Student: The target is a YafO family toxin from a Photobacterium type II toxin-antitoxin system: MPDDIRIISTKPFRDSFTDDVARDSVKESFLEYKTTNNNIQDGWIFGRDVPYHRPNAVLQAEMQHVHLLTVDSYNEDKQQYNNTSDYHLAYCFNDDQSIYCLLDMLTHEDTESMDIMLNLAELAERFKTHF

The starting nanobody, numbered sequentially along its chain, is: QVQLQESGGGLVQPGGSLRLSCAASGLPFGAFTMGWFRQAPGKEREFVAMITSSGATTDYADSVKGRFTISRDNGKNTVYLQMDSLKPEDTAVYYCAAQRSLRGVPFTEEKIFSWGQGTQVTVSS

Predicted structure:
């Protein structure tokens, strides 16, 4: 049974979706990924899950990103790190990993925007200040 | 494997009606905007209709507005296209299409995440 993992989100994450059903699908799959396992037939499957390294502000904010895949794009013969996509969930978490903050949905191209990445780093730092 | 399976096509007289269905598997259906494109012989594939994940927003090509209605049932992972007042110009292969319901990701042929195999609709006397 999942323990007391709490998922919260920012306005950029919520605004990434055209409606709340699409948003909730990502949140529910992410909760399952962090509490049980990374394997549902008709849900999001999570691939590469690593820190962002640039710009330095996102590294300092300890922001992570995880790639979202489906059964067609996920290769069970590869390690999770080697399963990649162009659709990334940016997130961060508190020190004991009891609370996760979903920051935004990004493409690889979006990560080349200084404005996007610096704004998200600011949101991640505010999260870390309060949690 | 992601699968979009259309059904309900066929031959119908002008002024008649058909209902297309597209059953989806292998993707988180609620995370996808669903829709239909069509391709008449010798023509490029064109947009027909789309419906967002919750069903709150729909859009239609001008040529079908008022005659076609798109709907979805997330409990059955199925999207529908009700086609009324059919005209010979509606004759085409109709393709189910899925695209992520993300802001800034258009529902255009070039960006579609997954396609169905197509179902033939023929409107003829």
């Amino acid at each position: 049974m999942p323990d007391d993992i709490r998922i919260i989100s920012t306005k950029p994450f919520r605004d990434s979706f055209t409606d709340d059903v699409a948003r909730d699908s990502v949140k529910e799959s992410f909760l399952e990924y962090k509490t049980t396992n990374n394997n549902i037939q008709d849900g999001w499957i999570f691939g590469r899950d690593v820190p962002y390294h640039r710009p330095n502000a996102v590294l300092q904010a300890e922001m992570q990103h995880v790639h979202l895949l489906t059964v067609d794009s996920y290769n069970e013969d590869k390690q999770q790190y080697n399963n990649t996509s162009d659709y990334h969930l940016a997130y961060c978490f508190n020190d004991d990993q009891s609370i996760y903050c979903l920051l935004d949905m990004l493409t690889h191209e979006d990560t080349e925007s200084m404005d996007i990445m610096l704004n998200l780093a600011e949101l991640a730092e505010r999260f870390k200040t309060h949690f | 494997q992601v699968q979009l399976q259309e059904s309900g096509g066929g031959l119908v007289q002008p002024g008649g009606s058909l209902r297309l269905s597209c059953a989806a598997s292998g993707l988180p259906f609620g995370a996808f905007t669903m829709g239909w494109f069509r391709q008449a012989p010798g023509k490029e594939r064109e947009f027909v209709a789309m419906i967002t994940s919750s069903g709150a927003t729909t859009d239609y090509a001008d040529s079908v507005k008022g005659r076609f209605t798109i709907s979805r049932d997330n409990g059955k992972n199925t999207v529908y296209l009700q086609m009324d007042s059919l005209k010979p110009e509606d004759t085409a292969v109709y393709y189910c299409a899925a695209q992520r319901s993300l802001r800034g990701v258009p529902f255009t042929e070039e960006k579609i995440f997954s396609w169905g195999q197509g179902t033939q609709v023929t409107v003829s006397s």

How does it sit?

Tutor: Every structure and outcome here is predicted, with no binding measured. The binder's P28, A31 and F32 in CDR1 gather around target W44. In CDR2, S53 and S54 hydrogen-bond to target D19. CDR3 follows the target's D15 to T18 stretch, with L102 against target F17, Y87 and M105.

Student: Do G30R and R103Y leave binding better or worse?

Tutor: Worse, by prediction, with no reliable placement. R103 in CDR3 originally hydrogen-bonds to the backbone of target D15 and F17, which tyrosine may not reproduce. Arginine could also crowd CDR1 position 30.

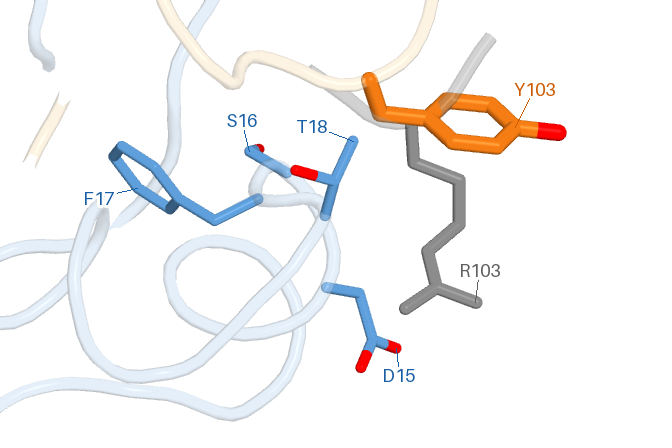
R103Y beside target D15, S16 and F17, with the old side chain gray, the new orange and the target blue. Only one of the repeated predictions is pictured each time, with dashes for its possible hydrogen bonds; the text follows the consensus of the predictions, so the two can differ.

Student: How does the G26S, A31L, F113L variant compare?

Tutor: Its predicted affinity falls short, and its pose is uncertain. Leucine may be too bulky where A31 meets target W44, or replace F113 poorly against target T70.

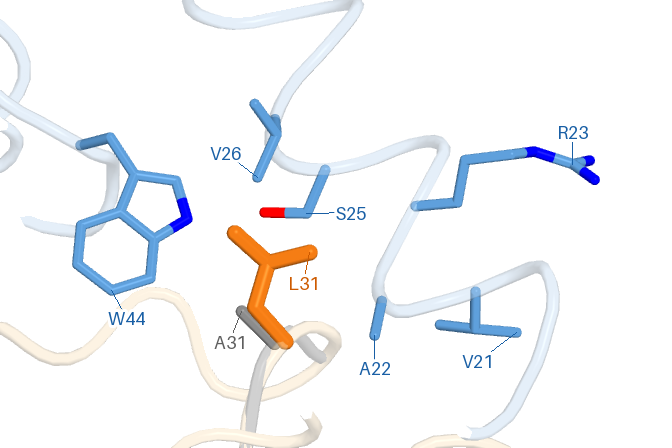
A31L, laid onto the earlier pose, near target A22, V26 and W44.

Student: Do T33I and F113Y strengthen the hold?

Tutor: No, modelled binding weakens, without a dependable pose. T33 in CDR1 has no lasting target contact, while F113 in CDR3 rests on target T70. These contacts don't explain the loss.

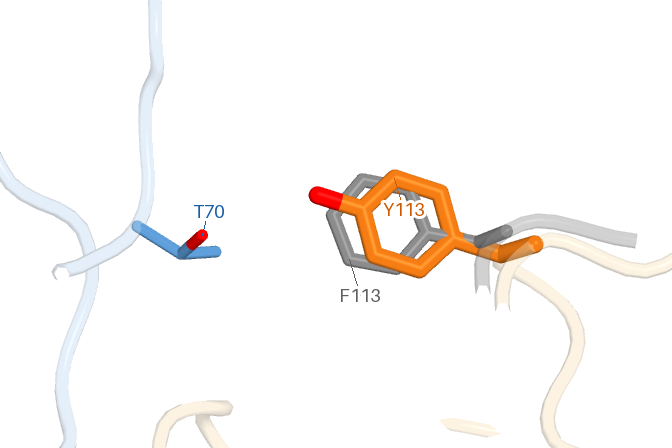
F113Y beside target T70.

Student: If I introduce G26S and S53A, does binding go down?

Tutor: Yes, it is predicted to drop, and the placement is unclear. Both original residues hydrogen-bond through their backbones, G26 to target D42 and S53 to target D19. The edits might disturb loop shape.

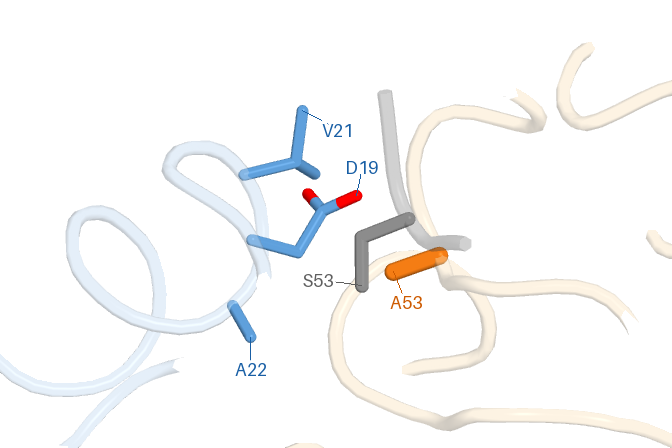
S53A near target D19, V21 and A22.

Student: Better or worse with G30Y and L102F?

Tutor: Predicted worse, with no settled pose. L102 already fits against target F17, Y87 and M105, and G30 grazes target V21 and A22. A ring might overfill either space.

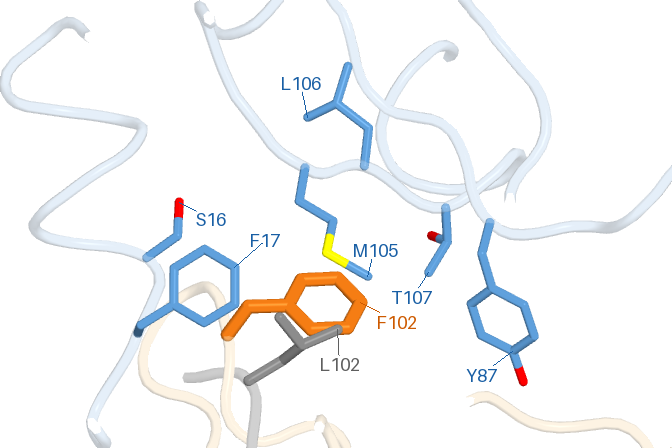
L102F among target F17, Y87 and M105.

Student: How do G26I, L27H and P28L compare?

Tutor: They fall short in the model, which cannot place them reliably. They rewrite the CDR1 stretch facing target Q41 to W44, and losing proline's rigidity may loosen it.

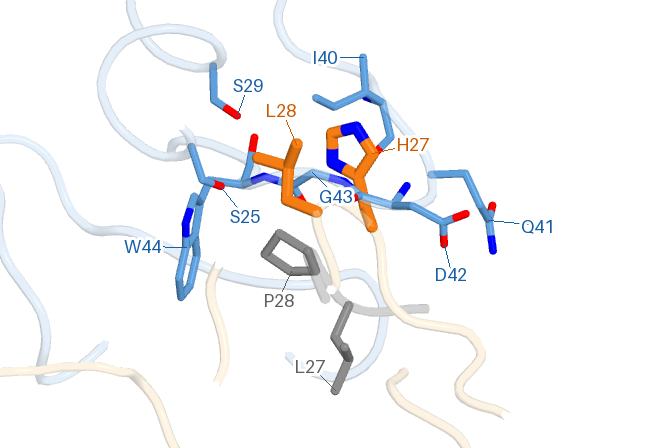
P28L and L27H, laid onto the earlier pose, near target D42, G43 and W44.

Student: Do L27R and R103K strengthen binding?

Tutor: No, computed binding weakens, and the pose is doubtful. Lysine keeps the charge at 103 but has fewer hydrogen-bond donors, while L27R adds charge near target Q41 and D42. Either could be responsible.

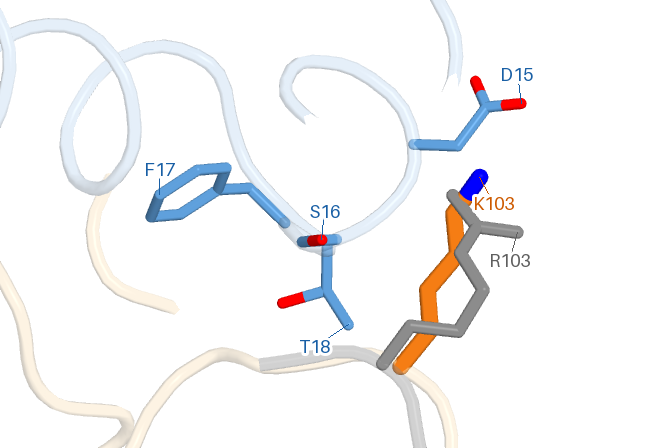
R103K beside target D15, S16 and F17.

Student: With G26L and R100L, does binding go down?

Tutor: No, it is predicted to rise, making this the best design so far. L100 in CDR3 keeps arginine's contacts with target W44 and Y87, and an uncharged, hydrophobic side chain plausibly suits those rings. L26 only brushes target D42 to W44. The backbone hydrogen bonds from binder 26 and 53 disappear, but F113 gains target W44 and L69, and L102 gains target S16. Neither edit can claim sole credit.

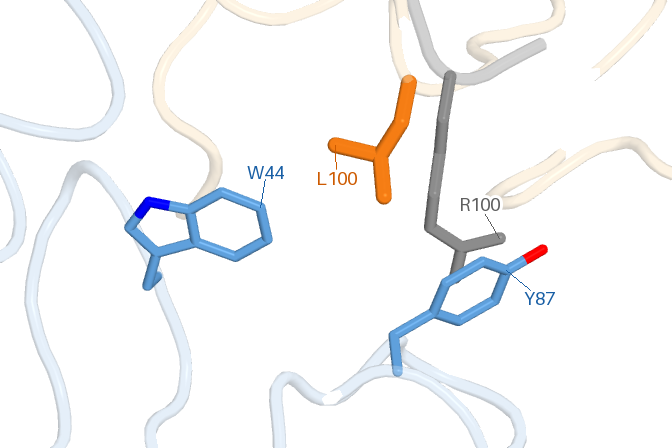
R100L against target W44 and Y87.

Student: Building on that, are L27F and S53I better or worse?

Tutor: Worse, as modelled, with no trustworthy pose. L27 now shares a backbone hydrogen bond with target D42, and S53 touches target V21. Larger side chains may displace either loop.

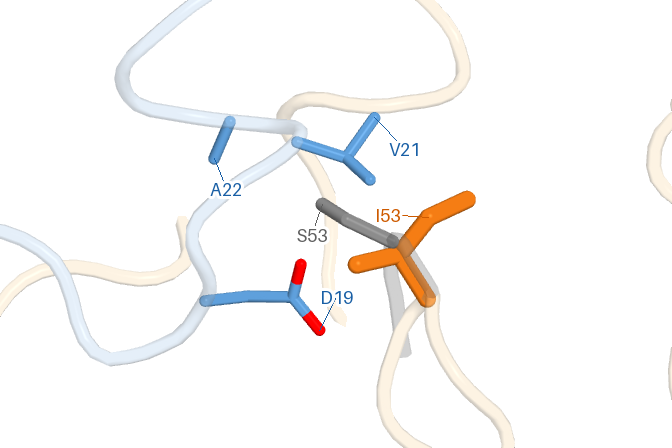
S53I near target D19, V21 and A22.

Student: How does P28R, G30L, S54L compare with the best design so far?

Tutor: Predicted affinity is lower, and the placement unresolved. P28 lies against target G43 and W44, while the backbones of G30 and S54 bond to target A22 and D19. Such close approaches probably leave little room.

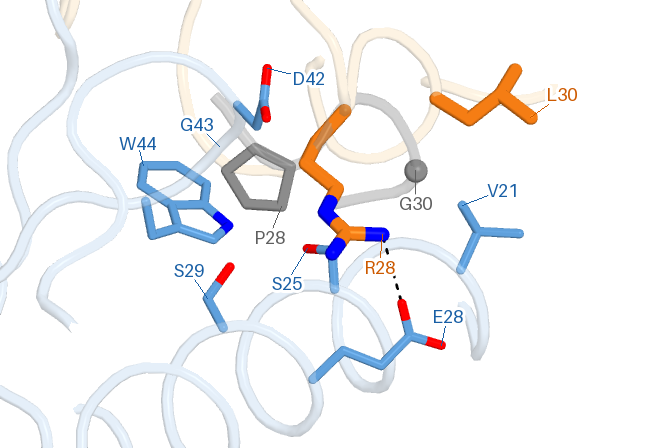
P28R and G30L near target V21, S25 and W44.

Student: Do V105S and F113Y strengthen the hold?

Tutor: Yes, predicted binding strengthens, and both carry forward. Y113 still touches target T70 and adds a hydrogen bond to the target's L69 backbone, something phenylalanine's ring cannot offer. S105 skims target Y87, where valine had no steady contact, and G30 loses its bond to target A22. F113Y fared worse alongside T33I on the starting design, so context seems to matter.

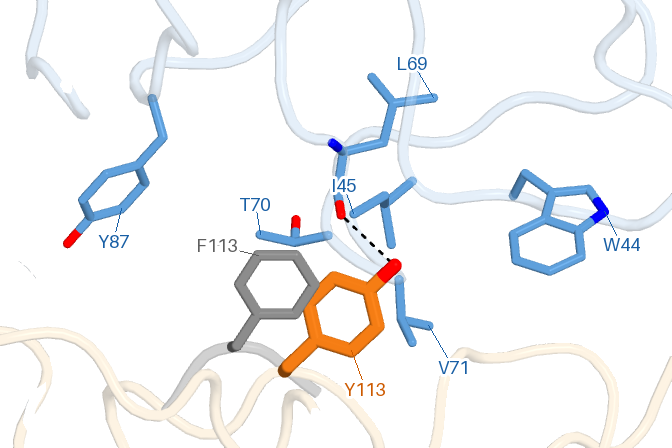
F113Y near target W44, L69, T70 and Y87.

Student: If I add A56G, R103K and K111Q, does binding drop?

Tutor: No, the prediction improves, and this becomes the best design so far. K103 keeps the hydrogen bonds to the backbone of target D15 and S16, loses the one to F17, and newly lies against D15 and T18. G56 in CDR2 makes no steady contact, and Q111 in CDR3 only grazes target Y87. Lysine appeared in a losing variant earlier, so its own contribution is uncertain.

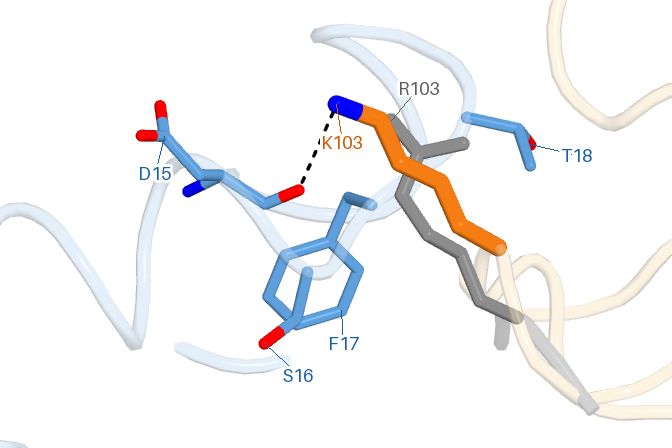
R103K beside target D15, S16, F17 and T18.

Student: Better or worse with P28F, G30D and L102Q?

Tutor: Far worse, by prediction, with no credible pose. Polar glutamine probably suits target F17 and M105 less than leucine does. The CDR1 edits also put bulk near target W44 and charge near target V21.

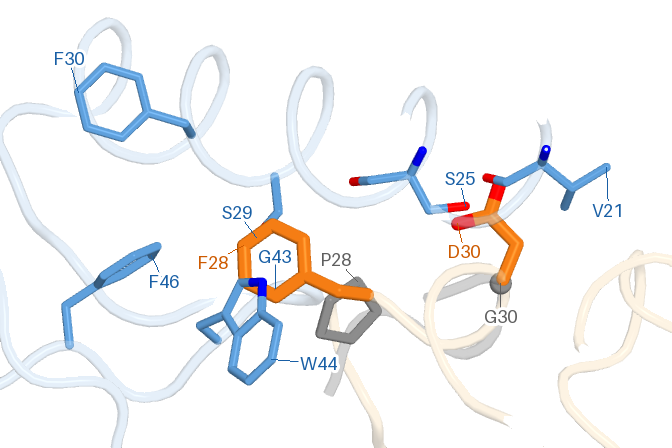
P28F and G30D, laid onto the earlier pose, near target V21, S29 and W44.

Student: How does P28H with G30N compare?

Tutor: It falls far short in predicted affinity. Yet H28 keeps proline's contacts with target S29 and W44 and adds a hydrogen bond to S29, N30 meets target V21, and S53 regains its bond to target D19. Framework Q3 loses target T70, but that hardly explains the drop. Perhaps proline and glycine matter for loop shape.

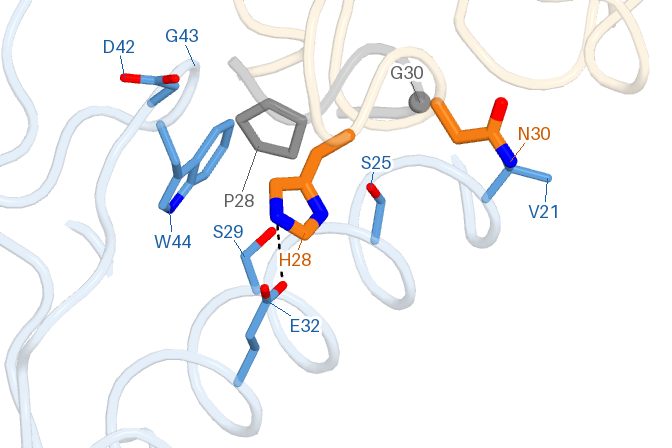
P28H and G30N near target V21, S29 and W44.

Student: Do A31K and S54D strengthen binding?

Tutor: No, modelled binding is much weaker, and the pose unreliable. Lysine may crowd target A22, S25 and V26, which alanine just brushes. Aspartate at 54 could repel target D19.

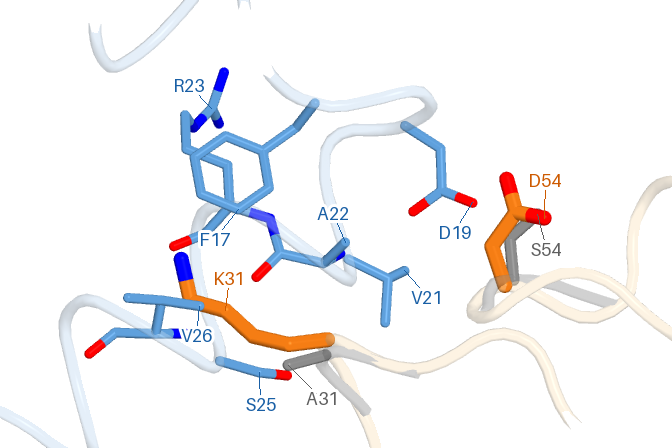
A31K and S54D, laid onto the earlier pose, near target D19, A22 and V26.

Student: With A31P, S54R and K103F, does binding go down?

Tutor: Yes, sharply in the prediction, with no clear placement. Phenylalanine cannot make lysine's side-chain hydrogen bond to target D15. Proline could distort CDR1, and arginine may be too large beside target V21.

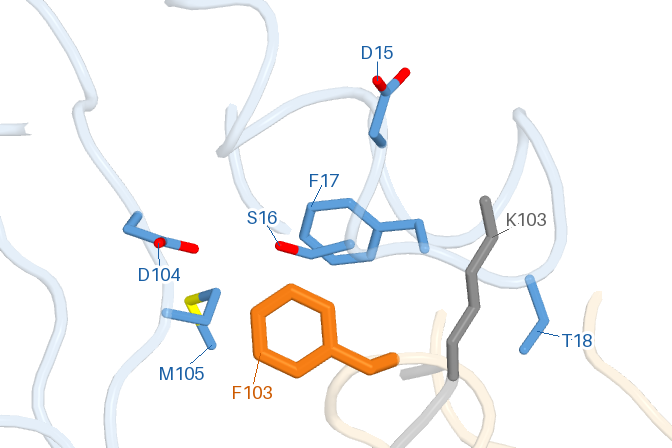
K103F, laid onto the earlier pose, near target D15, F17 and T18.

Student: Better or worse with P28I, S53L and S54N?

Tutor: Predicted far worse, with an uncertain pose. The small serines sit against target V21, so enlarging both may push CDR2 away. Proline is also removed from beside target W44.

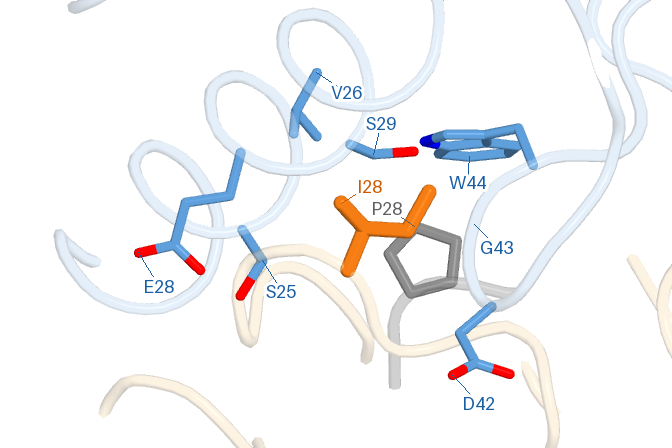
P28I, laid onto the earlier pose, near target S29, G43 and W44.

Student: How do P28I, T52I and S53W compare?

Tutor: Far below the best design so far in computed affinity, again without a firm pose. T52 only skirts target D19, and tryptophan may not fit against target V21 and A22. P28I recurs, so CDR2 cannot be singled out.

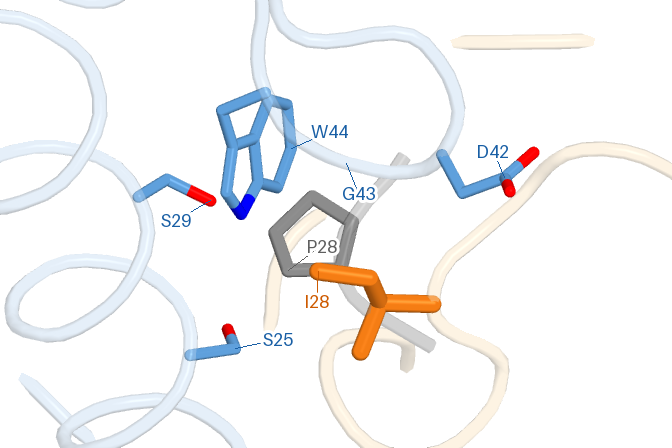
P28I near target S29, G43 and W44.

Student: Which design is best overall?

Tutor: The one carrying G26L, A56G, R100L, R103K, V105S, K111Q and F113Y. It is predicted to bind far better than the start, with moderate confidence in its interface: QVQLQESGGGLVQPGGSLRLSCAASLLPFGAFTMGWFRQAPGKEREFVAMITSSGGTTDYADSVKGRFTISRDNGKNTVYLQMDSLKPEDTAVYYCAAQLSLKGSPFTEEQIYSWGQGTQVTVSS

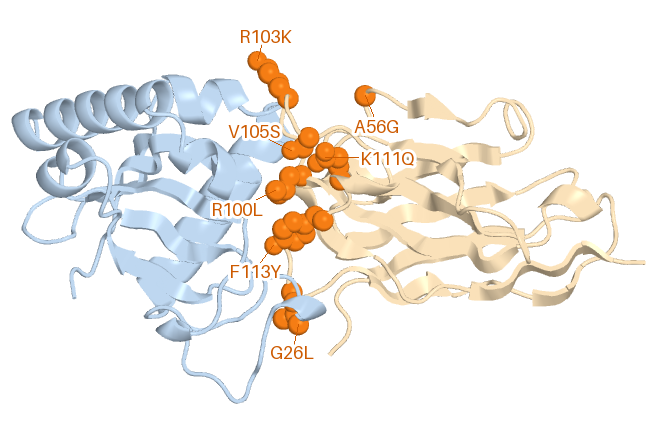
The final complex, with the target pale blue, the binder pale orange and the changed side chains as orange spheres.

Student: What does this target want from a binder?

Tutor: The predictions favor hydrophobic cover for target W44 and Y87: binder P28 and F32 against W44, with L100 and Y113 reaching both. Tyrosine at 113 also hydrogen-bonds to the target's L68 and L69 backbone. Leucine suits 26, against target I45, and 102, against target F17 and M105. Along target D15 to T18, they favor backbone pairing through binder S101 and position 103, where a long, positive side chain can donate a hydrogen bond.

They disfavor replacing binder P28, putting rings at 103, and enlarging binder G30, A31, S53 or S54, which face the target's D19 and the helix after it. Every variant combines edits, so these preferences remain inferences, and extra contacts alone need not improve predicted binding.